The target was antibiotic biosynthesis monooxygenase from Alteromonadaceae.

Target sequence: MVTEMARLVVSPENKIRFEKAVSLAVEHFKQAEGCHSFALDAVIENEGEYVLLVRWDSVEAHMETFRQSEGFAAWRSLVSEFFIAPPAVVHTRTVIDGF

Starting nanobody, numbered sequentially: DVQLVESGGGLVQAGGSLRLSCAASGFTFSDSYMYWGRQAPGKGREWVSGISDDGDIEAYASSVKGRFTISRDNAKNTLYLQMNNLKPEDTALYYCARIHITRIGDGRYYSTHWGQGTQVTVSS

Predicted structure:
């Protein structure tokens, strides 16, 4: 189990339209093989910046299986026009679960 | 109770058109995001198209883009799917779905309710 953590940056005037587009994309992740959760967080300190948090079975479930799926094509068609910088993506796992 | 009732399915020849309807009740339709999905025999469920609550954002699966058009009439609590240039591979049970949005604190949480479906069969 790993977490995809992606920083996404859009123009502040497009925040509402971007969030609507992401809302329409949720089902693609929900139906994706090996996907367990999907969340979009707004960065409080920086308007128009977001962190996408998606839990996957493995890095391969995200970077290979999902990237080749119709769900990924739909995600890109919905959101890629909003980005004003390339998404920055890493994968994490919990090493301390403190509480 | 949330109810989603699909209609407009049937048998059509390849190249033909159908218009599906989804009558919604038991929730505030104008505040909900809506989807069409389909399931062919022996296959998993496939997302087809989605539309935001006010219709500002529409999305389509690559297999149907340019041929299918999603729309909604919020005054009639009805979702539509116009299907043009139908192909045999479009044969499936078509169902609509409602995204239920629950606000907890500053967050938004999503769940989906699906209808029973209407059969579309495209003959070659």
């Amino acid at each position: 189990m790993v977490t995809e953590m992606a920083r996404l940056v859009v123009s502040p005037e497009n925040k509402i339209r971007f969030e609507k587009a992401v809302s329409l994309a949720v089902e693609h992740f929900k139906q994706a093989e090996g996907c367990h959760s999907f969340a979009l967080d707004a960065v409080i300190e920086n308007e128009g910046e977001y962190v996408l948090l998606v839990r996957w079975d493995s890095v391969e479930a995200h970077m290979e299986t999902f990237r080749q799926s119709e769900g990924f094509a739909a995600w890109r068609s919905l959101v890629s026009e909003f980005f004003i910088a390339p998404p920055a993506v890493v994968h994490t796992r919990t090493v301390i679960d403190g509480f | 109770d949330v109810q989603l009732v699909e209609s407009g399915g049937g048998l059509v020849q390849a190249g033909g058109s159908l218009r599906l309807s989804c009558a919604a009740s038991g929730f505030t339709f104008s505040d909900s995001y809506m989807y069409w999905g389909r399931q062919a025999p022996g296959k998993g469920r496939e997302w087809v198209s989605g539309i935001s609550d006010d219709g500002d954002i529409e999305a389509y699966a690559s297999s149907v883009k340019g041929r299918f058009t999603i729309s909604r009439d919020n005054a009639k609590n009805t979702l539509y799917l116009q299907m043009n240039n139908l192909k045999p591979e479009d044969t499936a049970l078509y169902y609509c779905a409602r995204i239920h949005i629950t606000r907890i604190g500053d967050g938004r949480y999503y769940s989906t309710h699906w209808g029973q479906g209407t059969q579309v069969t495209v003959s070659s």

All structures and outcomes here were predicted rather than measured, and real binding may differ.

## Round 1: position 33

The binder's tyrosine 33, in CDR1, rested against target Lys20, Ser23 and Leu24 and was changed to tryptophan. In the prediction, this appeared to compromise binding severely. The model could not place the variant reliably; the larger ring may have crowded the target helix.

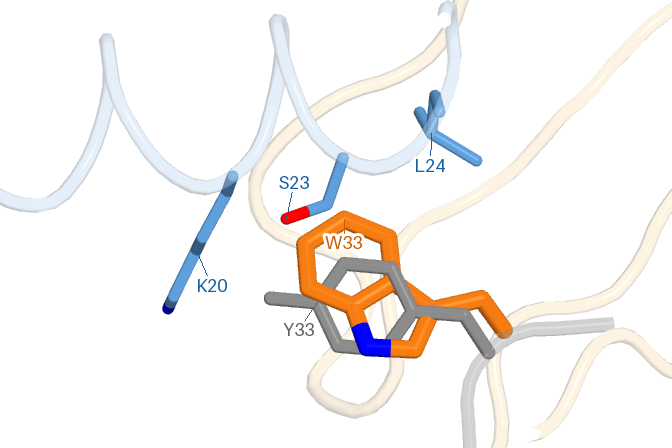
Tyrosine 33 (gray) to tryptophan (orange), with target Lys20, Ser23 and Leu24 (blue). Only one of the repeated predictions is pictured each time, with dashes for its possible hydrogen bonds; some don't hold up in repeat predictions, and the text doesn't count them.

## Round 2: position 108

Arginine 108 to tyrosine replaced a CDR3 residue that formed a salt bridge with target Glu19. Much weaker binding was computed. No dependable complex emerged, plausibly because a neutral ring could not replace the charge pairing.

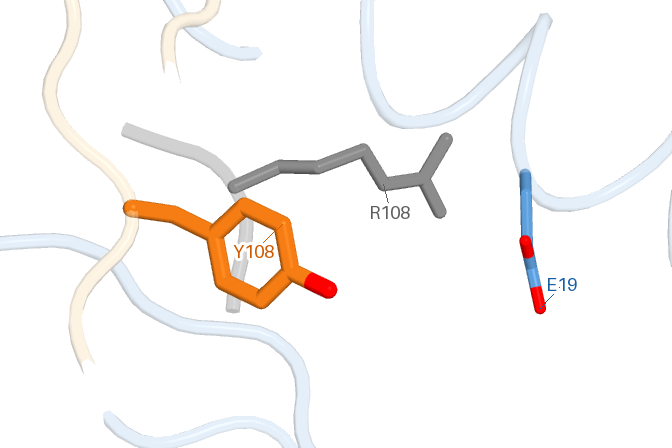
Arginine 108 to tyrosine, overlaid on the earlier pose, with target Glu19.

## Round 3: position 52

Serine 52 in CDR2, which only grazed target Leu24, became arginine. In this binder, the substitution sharply reduced predicted binding. The docking was uncertain, and a long cation probably fitted poorly near target Arg17 and Lys20.

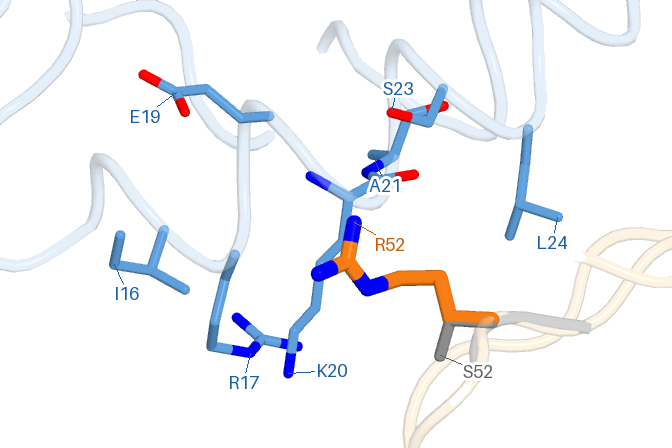
Serine 52 to arginine, overlaid on the earlier pose, with target Arg17, Lys20 and Leu24.

## Round 4: position 56

Aspartate 56 to tryptophan altered a CDR2 residue salt-bridged to target Arg17. Relative to the running best, still the starting design, the variant was predicted to bind worse. Its placement was unresolved, but losing the negative charge was a likely cause.

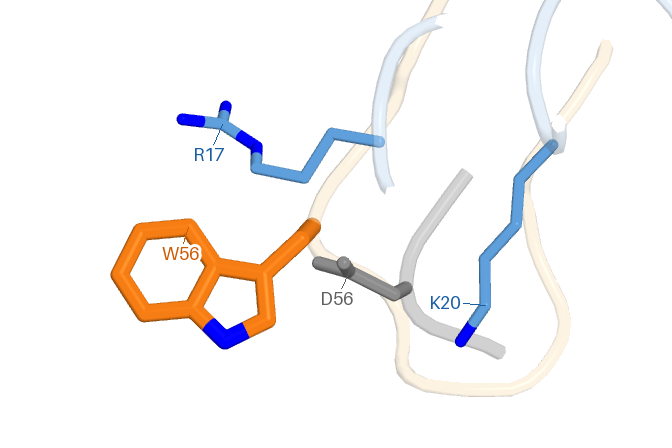
Aspartate 56 to tryptophan, with target Arg17 and Lys20.

## Round 5: position 52

The binder's serine 52, lightly touching target Leu24, was next changed to tyrosine. The modelled outcome for target engagement was a large loss. No reliable arrangement was found. Together with arginine, this suggested that bulk was poorly tolerated here, whatever the charge.

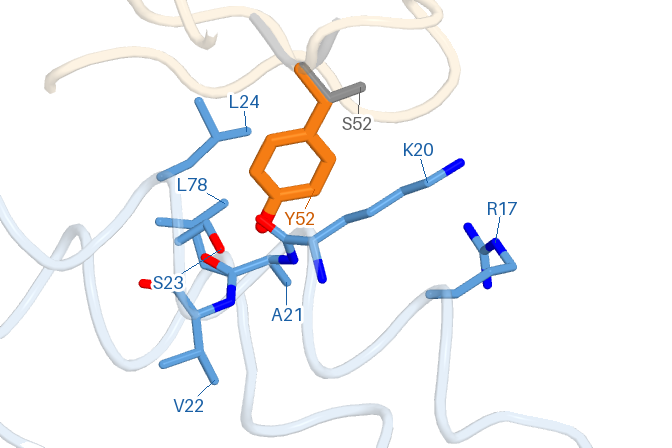
Serine 52 to tyrosine, overlaid on the earlier pose, with target Lys20, Ala21 and Leu24.

## Round 6: position 50

Glycine 50 to tyrosine added a side chain where CDR2 just brushed target Leu24. The computed binding call was a heavy loss. The complex was poorly defined, perhaps because the space beside glycine could not hold a ring.

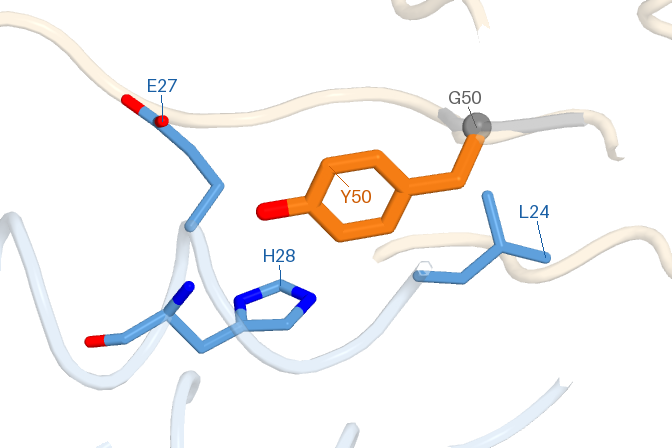
Glycine 50 to tyrosine, overlaid on the earlier pose, with target Leu24, Glu27 and His28.

## Round 7: position 99

Isoleucine 99 in CDR3, in marginal contact with target Ser23, became glutamate. According to the model, this appeared to weaken binding greatly. No trustworthy contacts could be read; partly burying a charge in place of a hydrophobic group may have been costly.

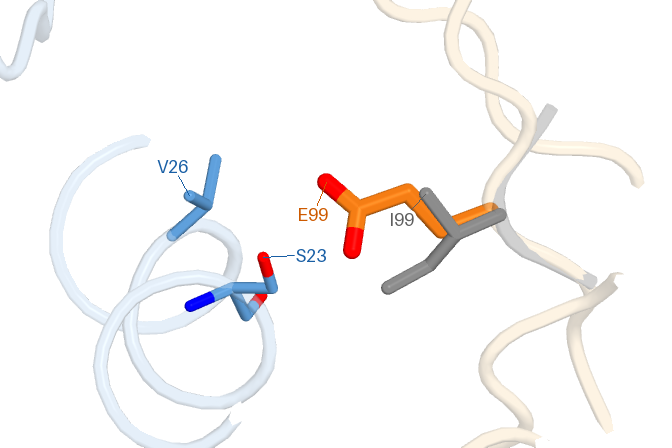
Isoleucine 99 to glutamate, overlaid on the earlier pose, with target Ser23 and Val26.

## Round 8: position 57

Isoleucine 57 to tryptophan enlarged a CDR2 residue nestled against target Arg17, Ala21 and Leu24. The calculation gave far weaker binding. The variant found no convincing fit, suggesting that the indole was too large for this patch.

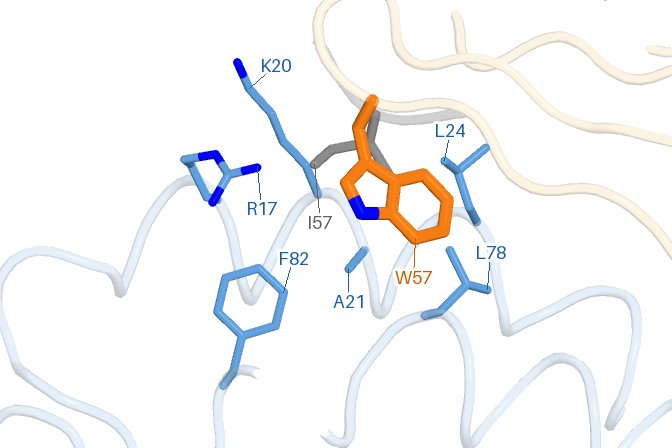
Isoleucine 57 to tryptophan, overlaid on the earlier pose, with target Arg17, Ala21 and Leu24.

## Round 9: position 51

Isoleucine 51 in CDR2, which scarcely reached target Leu24, was shortened to valine. In this binder, the substitution reduced expected binding. The pose became uncertain, and so faint an original contact did not explain the loss.

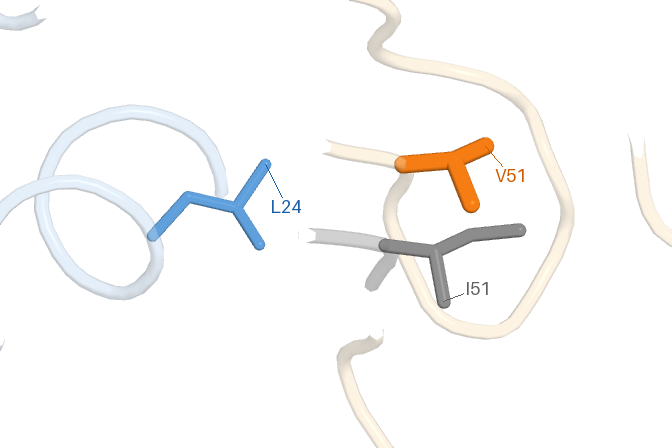
Isoleucine 51 to valine, with target Leu24.

## Round 10: position 51

Isoleucine 51 to aspartate put a charge at the same binder position, on the fringe of target Leu24. Against the running best, predicted binding was far worse. Again no pose was dependable. A short carboxylate may have disturbed the nanobody's own packing.

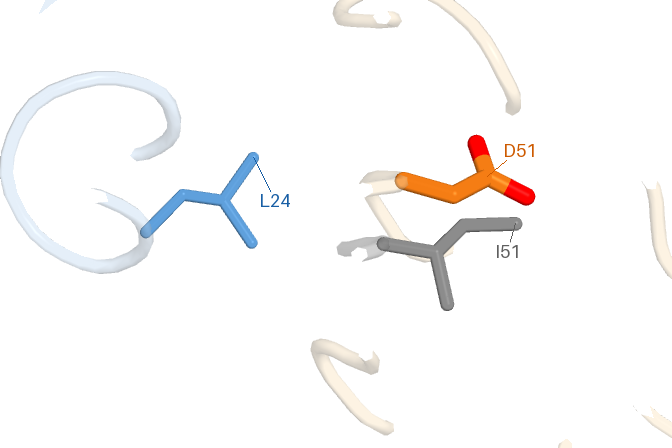
Isoleucine 51 to aspartate, with target Leu24.

## Round 11: position 110

Tyrosine 110 in CDR3 became leucine. The tyrosine had hydrogen-bonded to target Ser23 and lain against both Ser23 and Val26. The predicted outcome for engagement was an improvement, and this variant became the running best. Leucine kept the packing without the hydrogen bond, suggesting that a compact nonpolar fit mattered more than the hydroxyl.

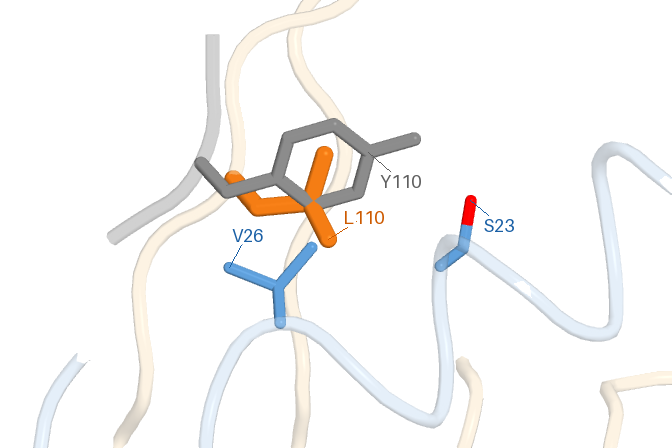
Tyrosine 110 to leucine, with target Ser23 and Val26.

## Round 12: position 51

With Leu110 retained, the binder's isoleucine 51, skimming target Leu24, became arginine. The modelled binding call was essentially no change, so isoleucine stayed. Arginine also only skimmed Leu24, while binder Asp56 gained a salt bridge to target Lys20. Arginine's long aliphatic stem perhaps replaced isoleucine better than valine or aspartate had, although those were tested before Leu110 was present.

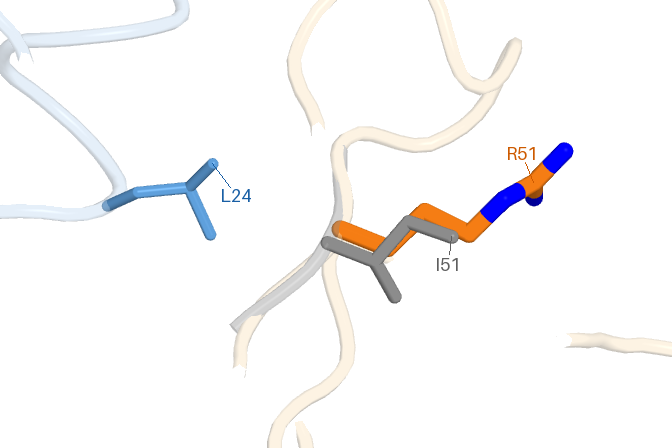
Isoleucine 51 to arginine, with target Leu24.

## Round 13: position 52

Serine 52 to threonine added a methyl group to a binder residue that hardly met target Leu24. In the prediction, this appeared to boost binding, and it was carried forward. Threonine packed against target Lys20 and Leu24, and binder Asp56 gained a salt bridge to that lysine. The methyl probably filled a gap too small for arginine or tyrosine.

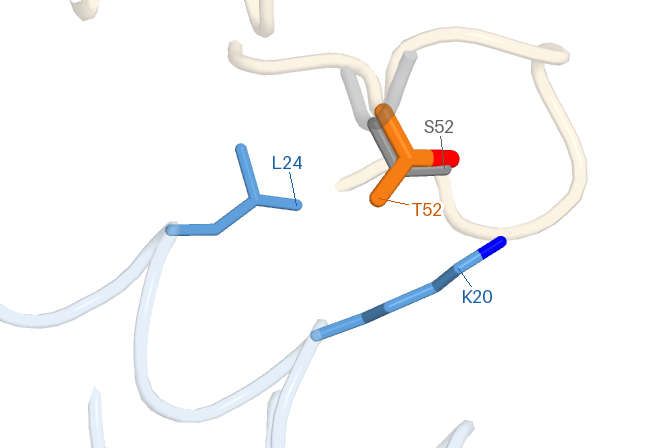
Serine 52 to threonine, with target Lys20 and Leu24.

## Round 14: position 33

The binder's tyrosine 33, lying across target Lys20, Ser23 and Leu24, became histidine. Tighter binding was computed, and histidine joined the running best. It packed only against Lys20. Elsewhere, binder Trp47 gained contact with target Glu27, binder Asp56 lost its bridge to target Lys20, and binder Ile57 lost contact with target Arg17 and Lys20. These contacts did not readily explain the gain; a smaller ring may have let the surfaces settle together more easily.

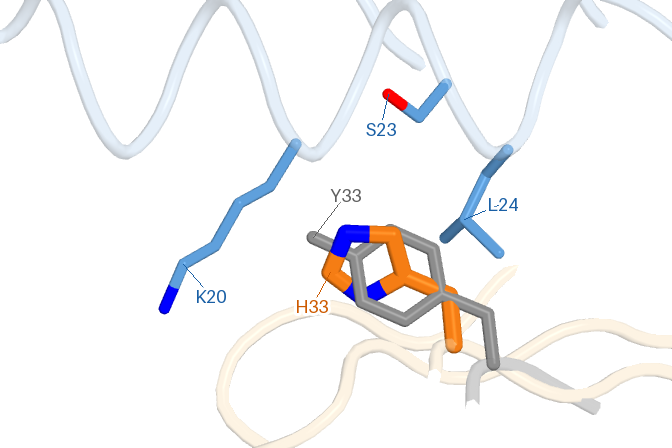
Tyrosine 33 to histidine, with target Lys20, Ser23 and Leu24.

## Round 15: position 56

Aspartate 56 to tryptophan was repeated in the updated binder, where aspartate still paired with target Arg17. Relative to the running best, it was expected to bind worse and was dropped. Tryptophan leaned on Arg17, but that packing apparently did not compensate for the salt bridge.

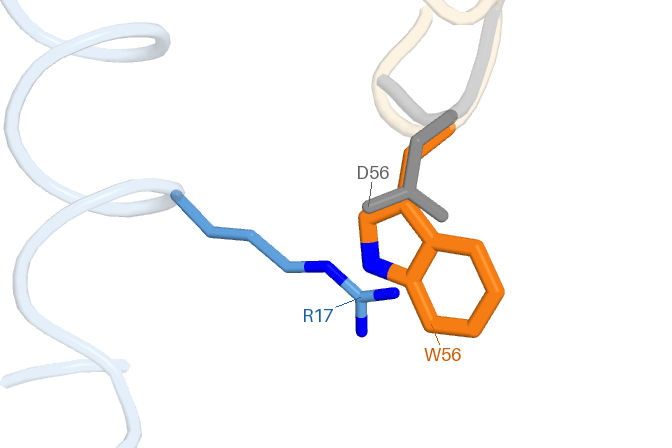
Aspartate 56 to tryptophan, with target Arg17.

## Round 16: position 33

The binder's histidine 33, resting on target Lys20, became asparagine. The computed outcome for engagement was a loss, so histidine remained. Asparagine hydrogen-bonded to the backbone of Lys20 but gave up the packing. Taken with tyrosine and tryptophan, this suggested that a small ring suited the position best.

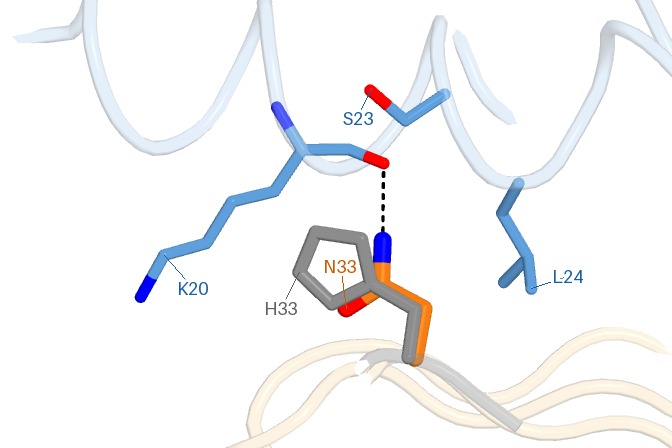
Histidine 33 to asparagine, with target Lys20, Ser23 and Leu24.

## The final design

The best design combined tyrosine 110 to leucine, serine 52 to threonine and tyrosine 33 to histidine. It was predicted to bind far better than the start, with a confidently modelled interface.

Final sequence: DVQLVESGGGLVQAGGSLRLSCAASGFTFSDSHMYWGRQAPGKGREWVSGITDDGDIEAYASSVKGRFTISRDNAKNTLYLQMNNLKPEDTALYYCARIHITRIGDGRYLSTHWGQGTQVTVSS

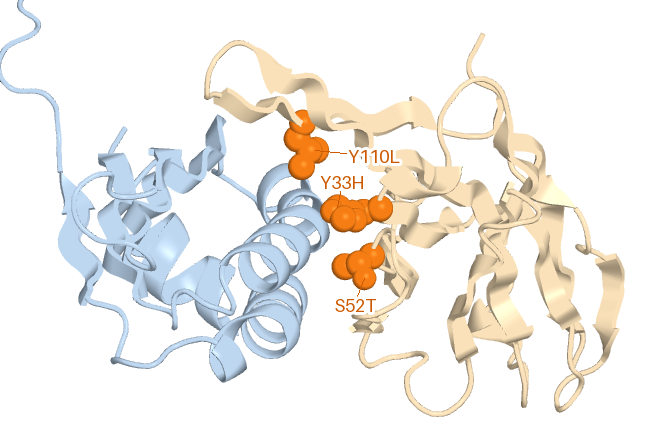
The final complex, with the target pale blue, the binder pale orange and the substituted side chains as orange spheres.

The predictions favored complementary charges along the target's helical face. Binder Asp53 and Asp54 paired with target Lys20, binder Asp56 with target Arg17, and binder Arg108 with target Glu19.

They also favored modestly sized packing groups on the binder: a small ring at 33 against target Lys20, threonine at 52 against target Lys20 and Leu24, and leucine at 110 against target Ser23 and Val26. Binder Ile57 and Ile99 supplied aliphatic contacts to target Ala21 and Leu24, respectively. Other modelled contacts went untested by substitution: binder Tyr35 with target Glu27, binder Trp47 with target Glu27 and His28, binder Ala59 with target Leu78, and binder Ser62 with target Glu70.

In the binder, the predictions disfavored bulky replacements at 33, 50, 52 and 57, asparagine at 33, valine at 51, acidic residues at 51 and 99, and aromatic rings in place of the charges at 56 and 108.